# Minibinder recognition of a Bacteroides SiaC family protein

The surface covered by this 79-residue minibinder is mostly helical, with nonpolar patches set among charged side chains and a short, tyrosine-bearing loop. It belongs to a SiaC family regulatory phosphoprotein domain-containing protein from an unclassified Bacteroides.

Target sequence: MEILQIPEKNHTPRILLDPGAGIFEFEGISLPEDLFAFYMPVLEWLDAYLAAIRKVENQFSFPAPKVSFKMTYYNSGSVRMLIFILQKLRMIADIQTDTVIDWYYEEEDLHILENGKDLAELTGVTFQFKVLKD

Starting binder: DEEREEAERQRDALVRLFRRMHERGQMSDEEYREFQRALREGRIVPYPFDDNTIAFLKSNGIFLTESEAEYLEEWAARR

Predicted starting complex, target first:
Amino acid sequence: MEILQIPEKNHTPRILLDPGAGIFEFEGISLPEDLFAFYMPVLEWLDAYLAAIRKVENQFSFPAPKVSFKMTYYNSGSVRMLIFILQKLRMIADIQTDTVIDWYYEEEDLHILENGKDLAELTGVTFQFKVLKD
Amino acid sequence: DEEREEAERQRDALVRLFRRMHERGQMSDEEYREFQRALREGRIVPYPFDDNTIAFLKSNGIFLTESEAEYLEEWAARR
Repeated sequence: MEILQIPEKNHTPRILLDPGAGIFEFEGISLPEDLFAFYMPVLEWLDAYLAAIRKVENQFSFPAPKVSFKMTYYNSGSVRMLIFILQKLRMIADIQTDTVIDWYYEEEDLHILENGKDLAELTGVTFQFKVLKD
Repeated sequence: DEEREEAERQRDALVRLFRRMHERGQMSDEEYREFQRALREGRIVPYPFDDNTIAFLKSNGIFLTESEAEYLEEWAARR
């Protein structure tokens, strides 16, 4: 599988999906002008990854990913896309049981922590909640 | 009944999430009204994704507004 890299832009997050390194990163602000044009490649990539790890011949091809969410601001449409992303990550974690999913928040922005708690309840993921240190 | 209770917990989490986002200006009044209507009507709005994705969303009780569903259908038609 190829690496998916989307650079940070004005109002769209940086996304890295590196299956060989086992590193999935989602970082920044999400207010895309065309929500589905931005996120559909991400969802399609994750579906292809799920298909790949379900095949017996691929069981050693990919390390369990370390996933991080460092999202600082997002609208309702982006949250709906995050819900879909997290549901695919839950399915990945059910197969690759060493998967770790970190949800980062700042101490002054506890609403982000609360959003992560509700997203975990919605999707069935288990987050490790981590404070951003700067 | 465990499934019903889980669906209720998930719905409550979605309500908390969108209320918090709406109060913080991260969701428009129109979007929030659409969500509230969908919630009252018990409506599941399917995405134009493949059948497996749609079945997954329905089995997890995730609500979509009519606007989101229409957008996805238009996007899928462009592909």

The binder's first helix lies across target residues His111 to Leu122, and the following loop meets target Tyr73 to Ser76. Its later segments cover target Phe36, Met40, Arg80 and Phe84.

All complexes here are computed models, and every binding outcome is a prediction drawn from them. Each design mutates the incumbent, the best binder so far.

## Design 1: p.Arg16Lys/p.Arg20Ala/p.Gly25Arg

This design is predicted to bind far more weakly than the incumbent. Binder Arg16 and Arg20 originally form salt bridges with target Asp118, and Arg20 also hydrogen-bonds to target Asn115. Alanine can do neither, a plausible cause, although the mutant has no reliable pose to inspect.

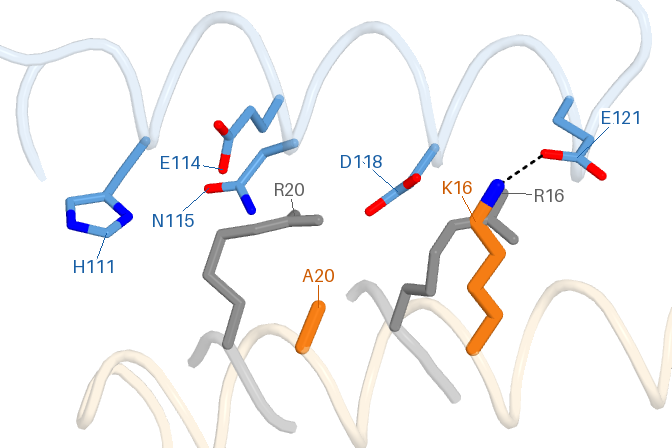
Mutations p.Arg20Ala and p.Arg16Lys near target Asn115 and Asp118, with old side chains gray, new ones orange and target residues blue. Throughout, dashed lines are the polar contacts of just the one model drawn; only those that persist from model to model count as bonds in the text.

## Design 2: p.Leu14Met/p.Gln26Ile/p.Leu64Phe

These mutations seem to hurt predicted binding severely, leaving the binder's placement uncertain. In the incumbent, loop residue Gln26 hydrogen-bonds to the backbone of target Tyr74, which an isoleucine side chain cannot do. Replacing binder Leu14 and Leu64 may also disturb packing against target Leu122 and Phe84, respectively.

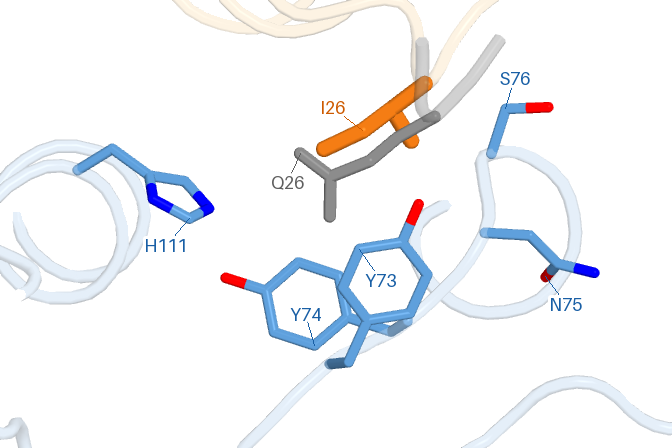
Mutation p.Gln26Ile beside target Tyr73, Tyr74 and Ser76.

## Design 3: p.Leu14Val/p.Arg20His/p.Glu68Arg

A first look suggests a large loss of predicted binding, and no dependable complex emerges. Valine and histidine shorten first-helix side chains that reach target Leu122 and Asp118. Binder Glu68, which pairs with target Arg80, also reverses its charge. Any of these changes could contribute.

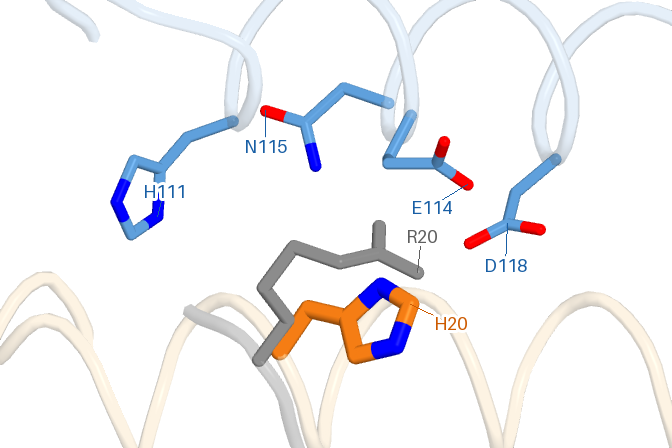
Mutation p.Arg20His near target His111, Asn115 and Asp118.

## Design 4: p.Glu68Leu/p.Tyr71Gln/p.Leu72Phe/p.Trp75Tyr

With these mutations in the fourth helix, predicted binding is about level, and the incumbent stays. The salt bridge to target Arg80 and hydrogen bond to target Asp34 disappear, while each new side chain rests against target Phe36. Those polar links appear dispensable, or the packing compensates.

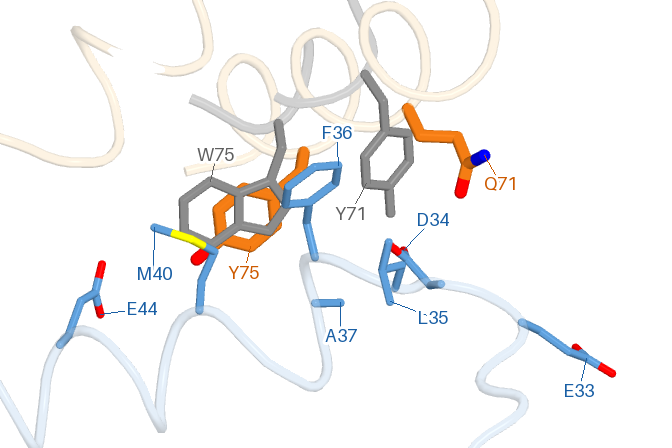
Mutations p.Trp75Tyr and p.Tyr71Gln near target Asp34, Phe36 and Met40.

## Design 5: p.Leu17Ser/p.Met27Trp/p.Phe63Trp

This binder is expected to bind much more weakly than the incumbent, and cannot be placed with confidence. Binder Leu17 normally nestles against target Val79, Asn115 and Leu119. Small, polar serine probably leaves that largely nonpolar patch unfilled, though the bulky loop tryptophans may also interfere.

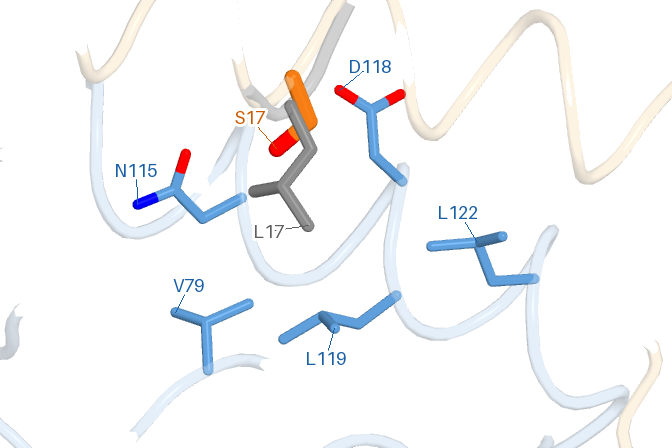
Mutation p.Leu17Ser, laid onto the incumbent's pose, near target Val79 and Leu119.

## Design 6: p.Arg24Ser/p.Leu64Val/p.Tyr71Glu/p.Arg78Glu

The combination appears to hurt modeled binding. Binder position 24 loses its hydrogen bond to target His111, positions 64 and 71 disengage, and the shifted pose separates binder Arg79 from target Glu44. Added negative charge may also suit this acidic region poorly.

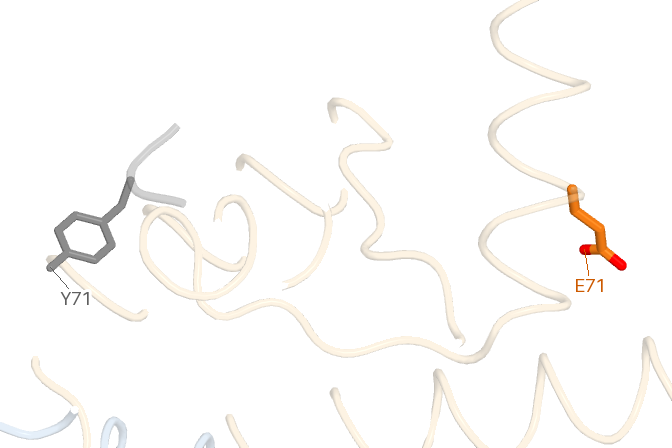
Mutation p.Tyr71Glu, with the old binder laid onto the new pose and no target residue close enough to draw.

## Design 7: p.Leu17Ile/p.Phe18Tyr/p.Phe63Val/p.Leu64Phe

In brief, predicted binding suffers badly. Binder Ile17 keeps target Leu119 and meets Asp118, but loses Val79 and Asn115. The binder shifts, its Tyr18 only grazes target Arg80, and its positions 63 and 64 lose contact. Shape, as well as hydrophobicity, seems to matter.

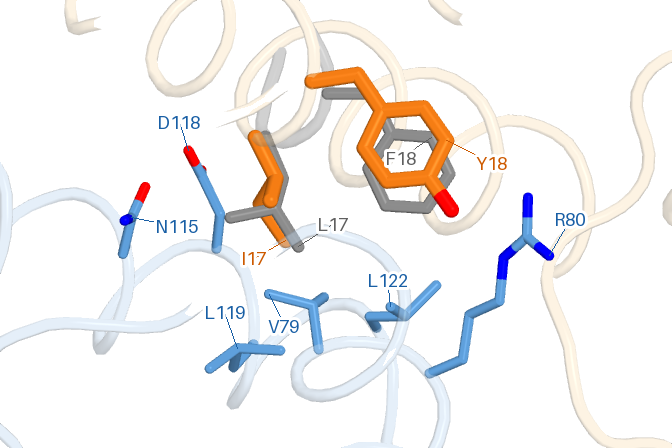
Mutations p.Leu17Ile and p.Phe18Tyr near target Val79, Arg80 and Leu119.

## Design 8: p.Gln26Val/p.Glu31Leu/p.Asn60Met

With these substitutions, computed binding falls far below the incumbent's, and no trustworthy pose remains. Binder Gln26 and second-helix Glu31 ordinarily hydrogen-bond to target Tyr74 and Ser76, so nonpolar replacements may leave those partners unsatisfied. Binder Asn60 has no persistent contact to lose.

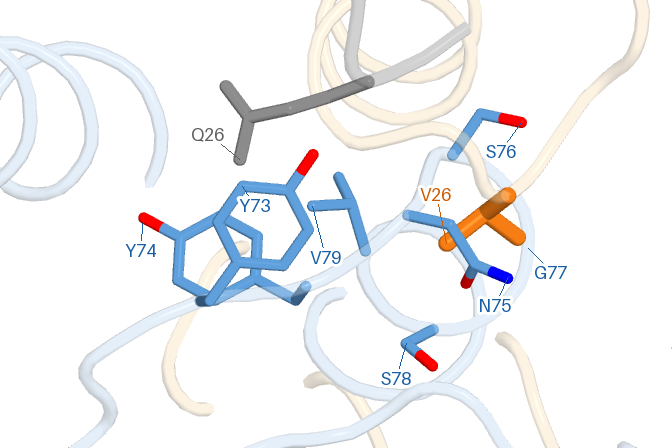
Mutation p.Gln26Val, laid onto the incumbent's pose, beside target Tyr74 and Ser76.

## Design 9: p.Gln26Val/p.Tyr47Phe/p.Glu66Ser/p.Leu72Phe

This design is predicted to bind far less strongly than the incumbent. Binder Val26 touches target Tyr73 and Asn75 but lacks glutamine's hydrogen bonds, suggesting that packing is a poor substitute here. Other changes cloud the attribution: binder Phe72 meets target Phe84 instead of Phe36, and binder Met21 leaves target Tyr74.

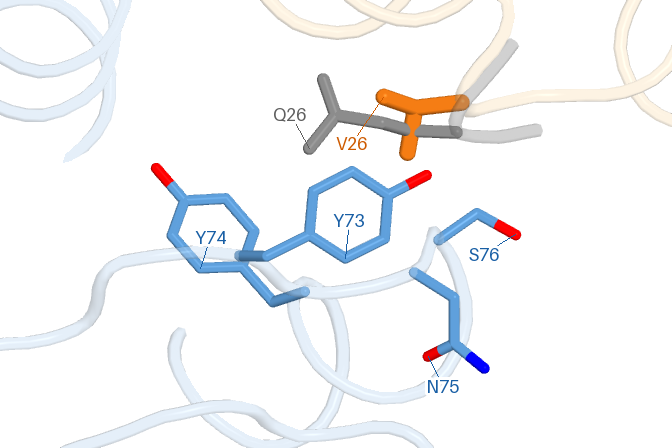
Mutation p.Gln26Val beside target Tyr73 through Ser76.

## Design 10: p.Leu14Asn/p.Arg20Lys/p.Arg24Leu/p.Glu31His

This set seems very damaging to predicted binding and yields no credible pose. Binder Lys20 retains the charge that suits target Asp118, but lacks arginine's broad hydrogen-bonding group. The other mutations threaten contacts with target Leu122, His111 and Ser76, so the cause is unresolved.

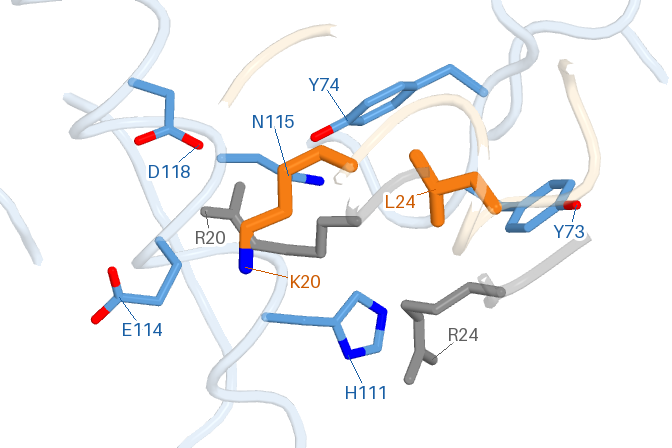
Mutations p.Arg20Lys and p.Arg24Leu near target His111, Asn115 and Asp118.

## Design 11: p.Met21Leu/p.Asp50Phe/p.Phe63Val/p.Glu68Leu

On first inspection, these mutations help predicted binding, and all carry forward into a new incumbent. Binder Leu21 preserves methionine's packing against target Tyr74, Ser76 and Val79, though not Asn75. As the pose shifts, binder Leu68 meets target Met40, and binder Glu31 takes over the salt bridge to target Arg80. Binder Phe50 and Val63 make no lasting contact. The rearrangement may explain the gain, but no mutation is isolated.

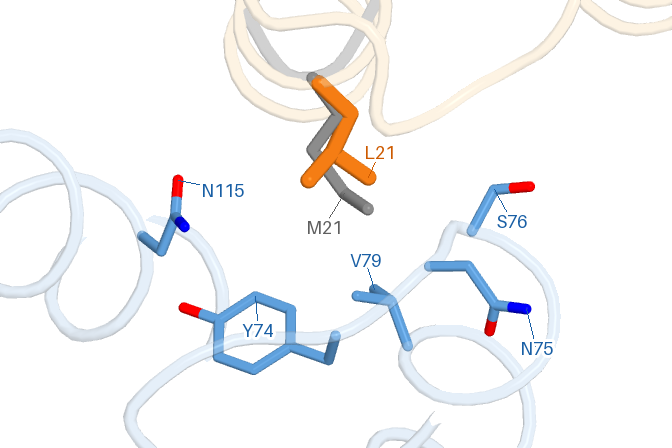
Mutation p.Met21Leu near target Tyr74, Ser76 and Val79.

## Design 12: p.Asp1Ser/p.Thr53Ala/p.Ile62Val/p.Tyr71Gln

These changes leave modeled binding roughly flat and are not kept. Binder position 71 moves from target Phe84 to Phe36, and the backbone of binder Ala53 hydrogen-bonds to target Asp47. New third-helix packing against target Phe84 may offset the loss of binder Glu31's salt bridge.

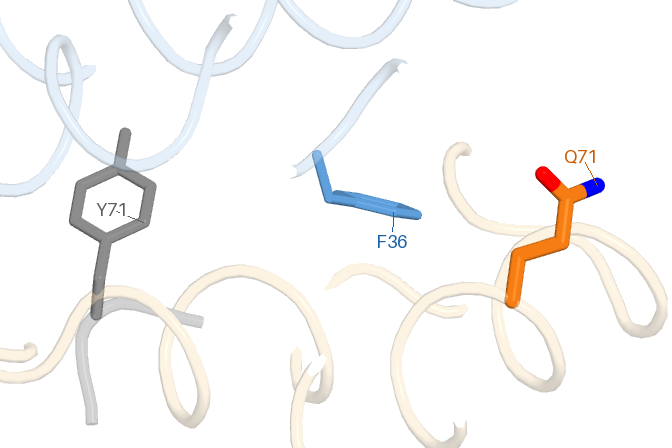
Mutation p.Tyr71Gln near target Phe36, with the old binder laid onto the new pose.

## Design 13: p.Ile62Val/p.Thr65Arg/p.Tyr71Lys/p.Trp75Leu

This binder is expected to bind about as strongly as the incumbent, which stays. In a shifted pose, binder position 71 releases target Phe84 while binder Val62 finds target Phe36, perhaps an even exchange. Binder position 75 is disengaged before and after.

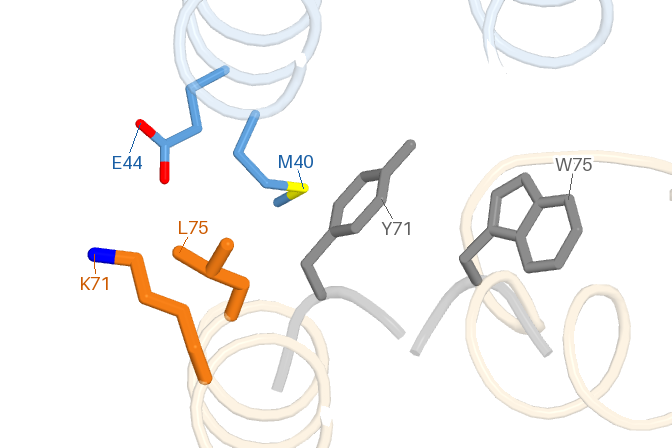
Mutations p.Tyr71Lys and p.Trp75Leu with target Met40 and Glu44, the old binder laid onto the new pose.

## Design 14: p.Arg20Ala/p.Glu31Arg/p.Phe56Ile

These mutations appear to weaken computed binding greatly, leaving no reliable arrangement. Alanine removes binder Arg20's links to target Asn115 and Asp118, while binder Arg31 puts positive charge where glutamate pairs with target Arg80. Both changes plausibly spoil charge complementarity.

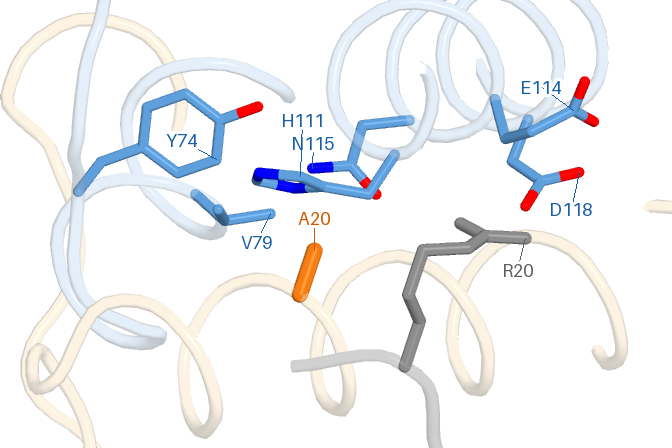
Mutation p.Arg20Ala, laid onto the incumbent's pose, near target Asn115 and Asp118.

## Design 15: p.Gln10Leu/p.Leu39Asp/p.Phe49Pro

At a glance, this set is about neutral for predicted binding, and the incumbent stands. Binder Leu10 contacts target Leu122, as glutamine does. Binder Pro49 gives up packing against target Arg80 and merely brushes Arg90, but binder Phe50 now reaches target Lys88, possibly compensating.

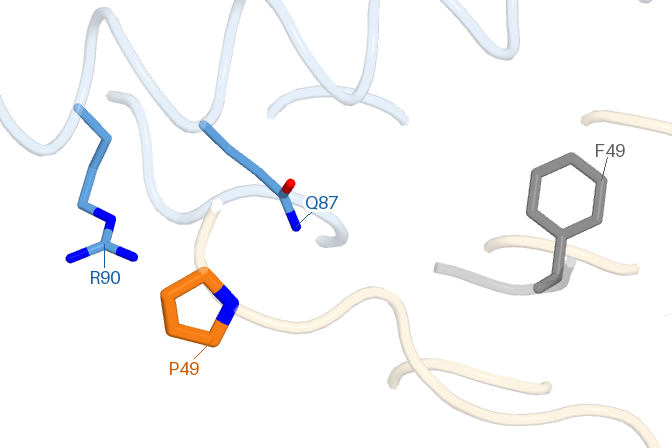
Mutation p.Phe49Pro near target Gln87 and Arg90, with the old binder laid onto the new pose.

## Design 16: p.Leu17Gln/p.Arg20His/p.Arg24Asn/p.Tyr71Ala

With these mutations, predicted binding drops steeply from the incumbent's, and the pose is undetermined. Binder position 17 turns polar opposite target Val79 and Leu119, and the arginines that pair with target Asp118 and Asp109 vanish. The first helix probably loses both packing and electrostatic attraction.

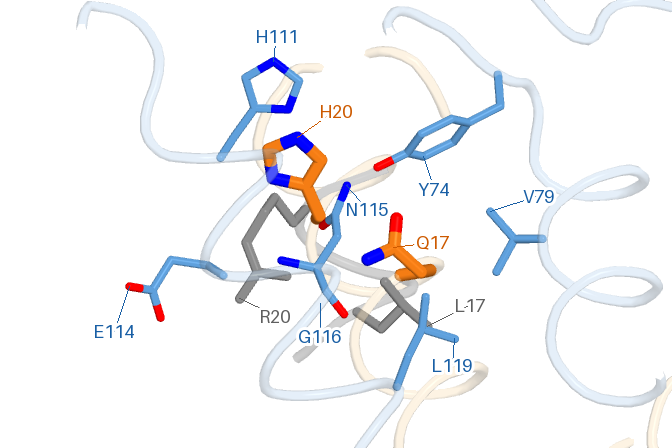
Mutations p.Leu17Gln and p.Arg20His, laid onto the incumbent's pose, near target Val79, Asn115 and Leu119.

## Design 17: p.Pro48Ala/p.Phe50Trp/p.Tyr71Lys

This design is predicted to bind more strongly than the incumbent and replaces it. Binder Ala48, Trp50 and Lys71 only skim target Met91, Asp47 and Phe36, respectively. The pose shifts, binder position 71 leaves target Phe84, and binder Leu21 loses target Tyr74 and Ser76. These contacts do not explain the gain.

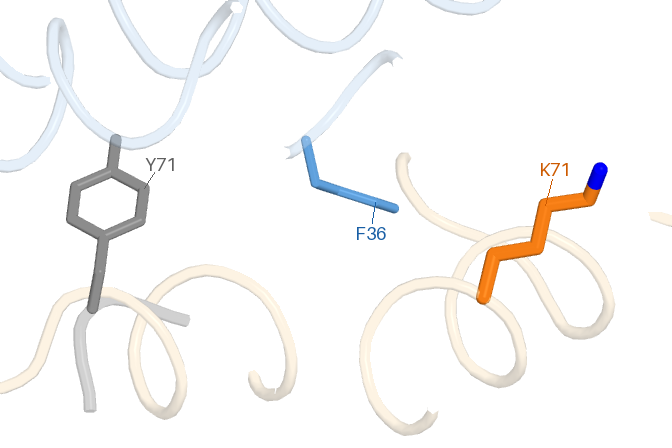
Mutation p.Tyr71Lys near target Phe36, with the old binder laid onto the new pose.

## The resulting complex

Design 17 is the best overall, with stronger predicted binding than the start and a confidently modeled interface. It carries p.Met21Leu/p.Pro48Ala/p.Asp50Trp/p.Phe63Val/p.Glu68Leu/p.Tyr71Lys.

Final binder: DEEREEAERQRDALVRLFRRLHERGQMSDEEYREFQRALREGRIVPYAFWDNTIAFLKSNGIVLTESLAEKLEEWAARR

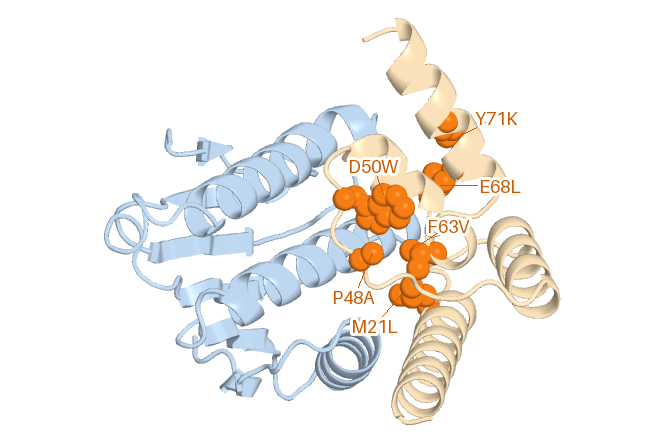
The final complex, with the target pale blue, the binder pale orange and side chains that differ from the start as orange spheres.

## What this target wants from a binder

The predictions favor a first helix with Leu14 against target Leu122 and Leu17 against target Val79 and Leu119. Beside these leucines, binder Arg16 and Arg20 pair with target Asp118, and binder Arg24 hydrogen-bonds to target His111. Polar Gln26 and Glu31 of the binder satisfy target Tyr74 and Ser76.

Elsewhere, the favored model relies largely on nonpolar packing. Binder Phe56, Leu57, Val63 and Leu64 surround target Phe84, while binder Leu72 and Trp75 cover target Phe36. This side accepts several poses, and binder positions 68, 71 and 75 tolerate some substitution.

The predictions argue against shortening binder Arg20, making Gln26 nonpolar, or giving positions 14 and 17 polar or differently shaped side chains. Every design that replaces binder Arg24, Glu31 or Leu64 also fares worse. Because the mutations always come in groups, these preferences remain inferences from recurring patterns.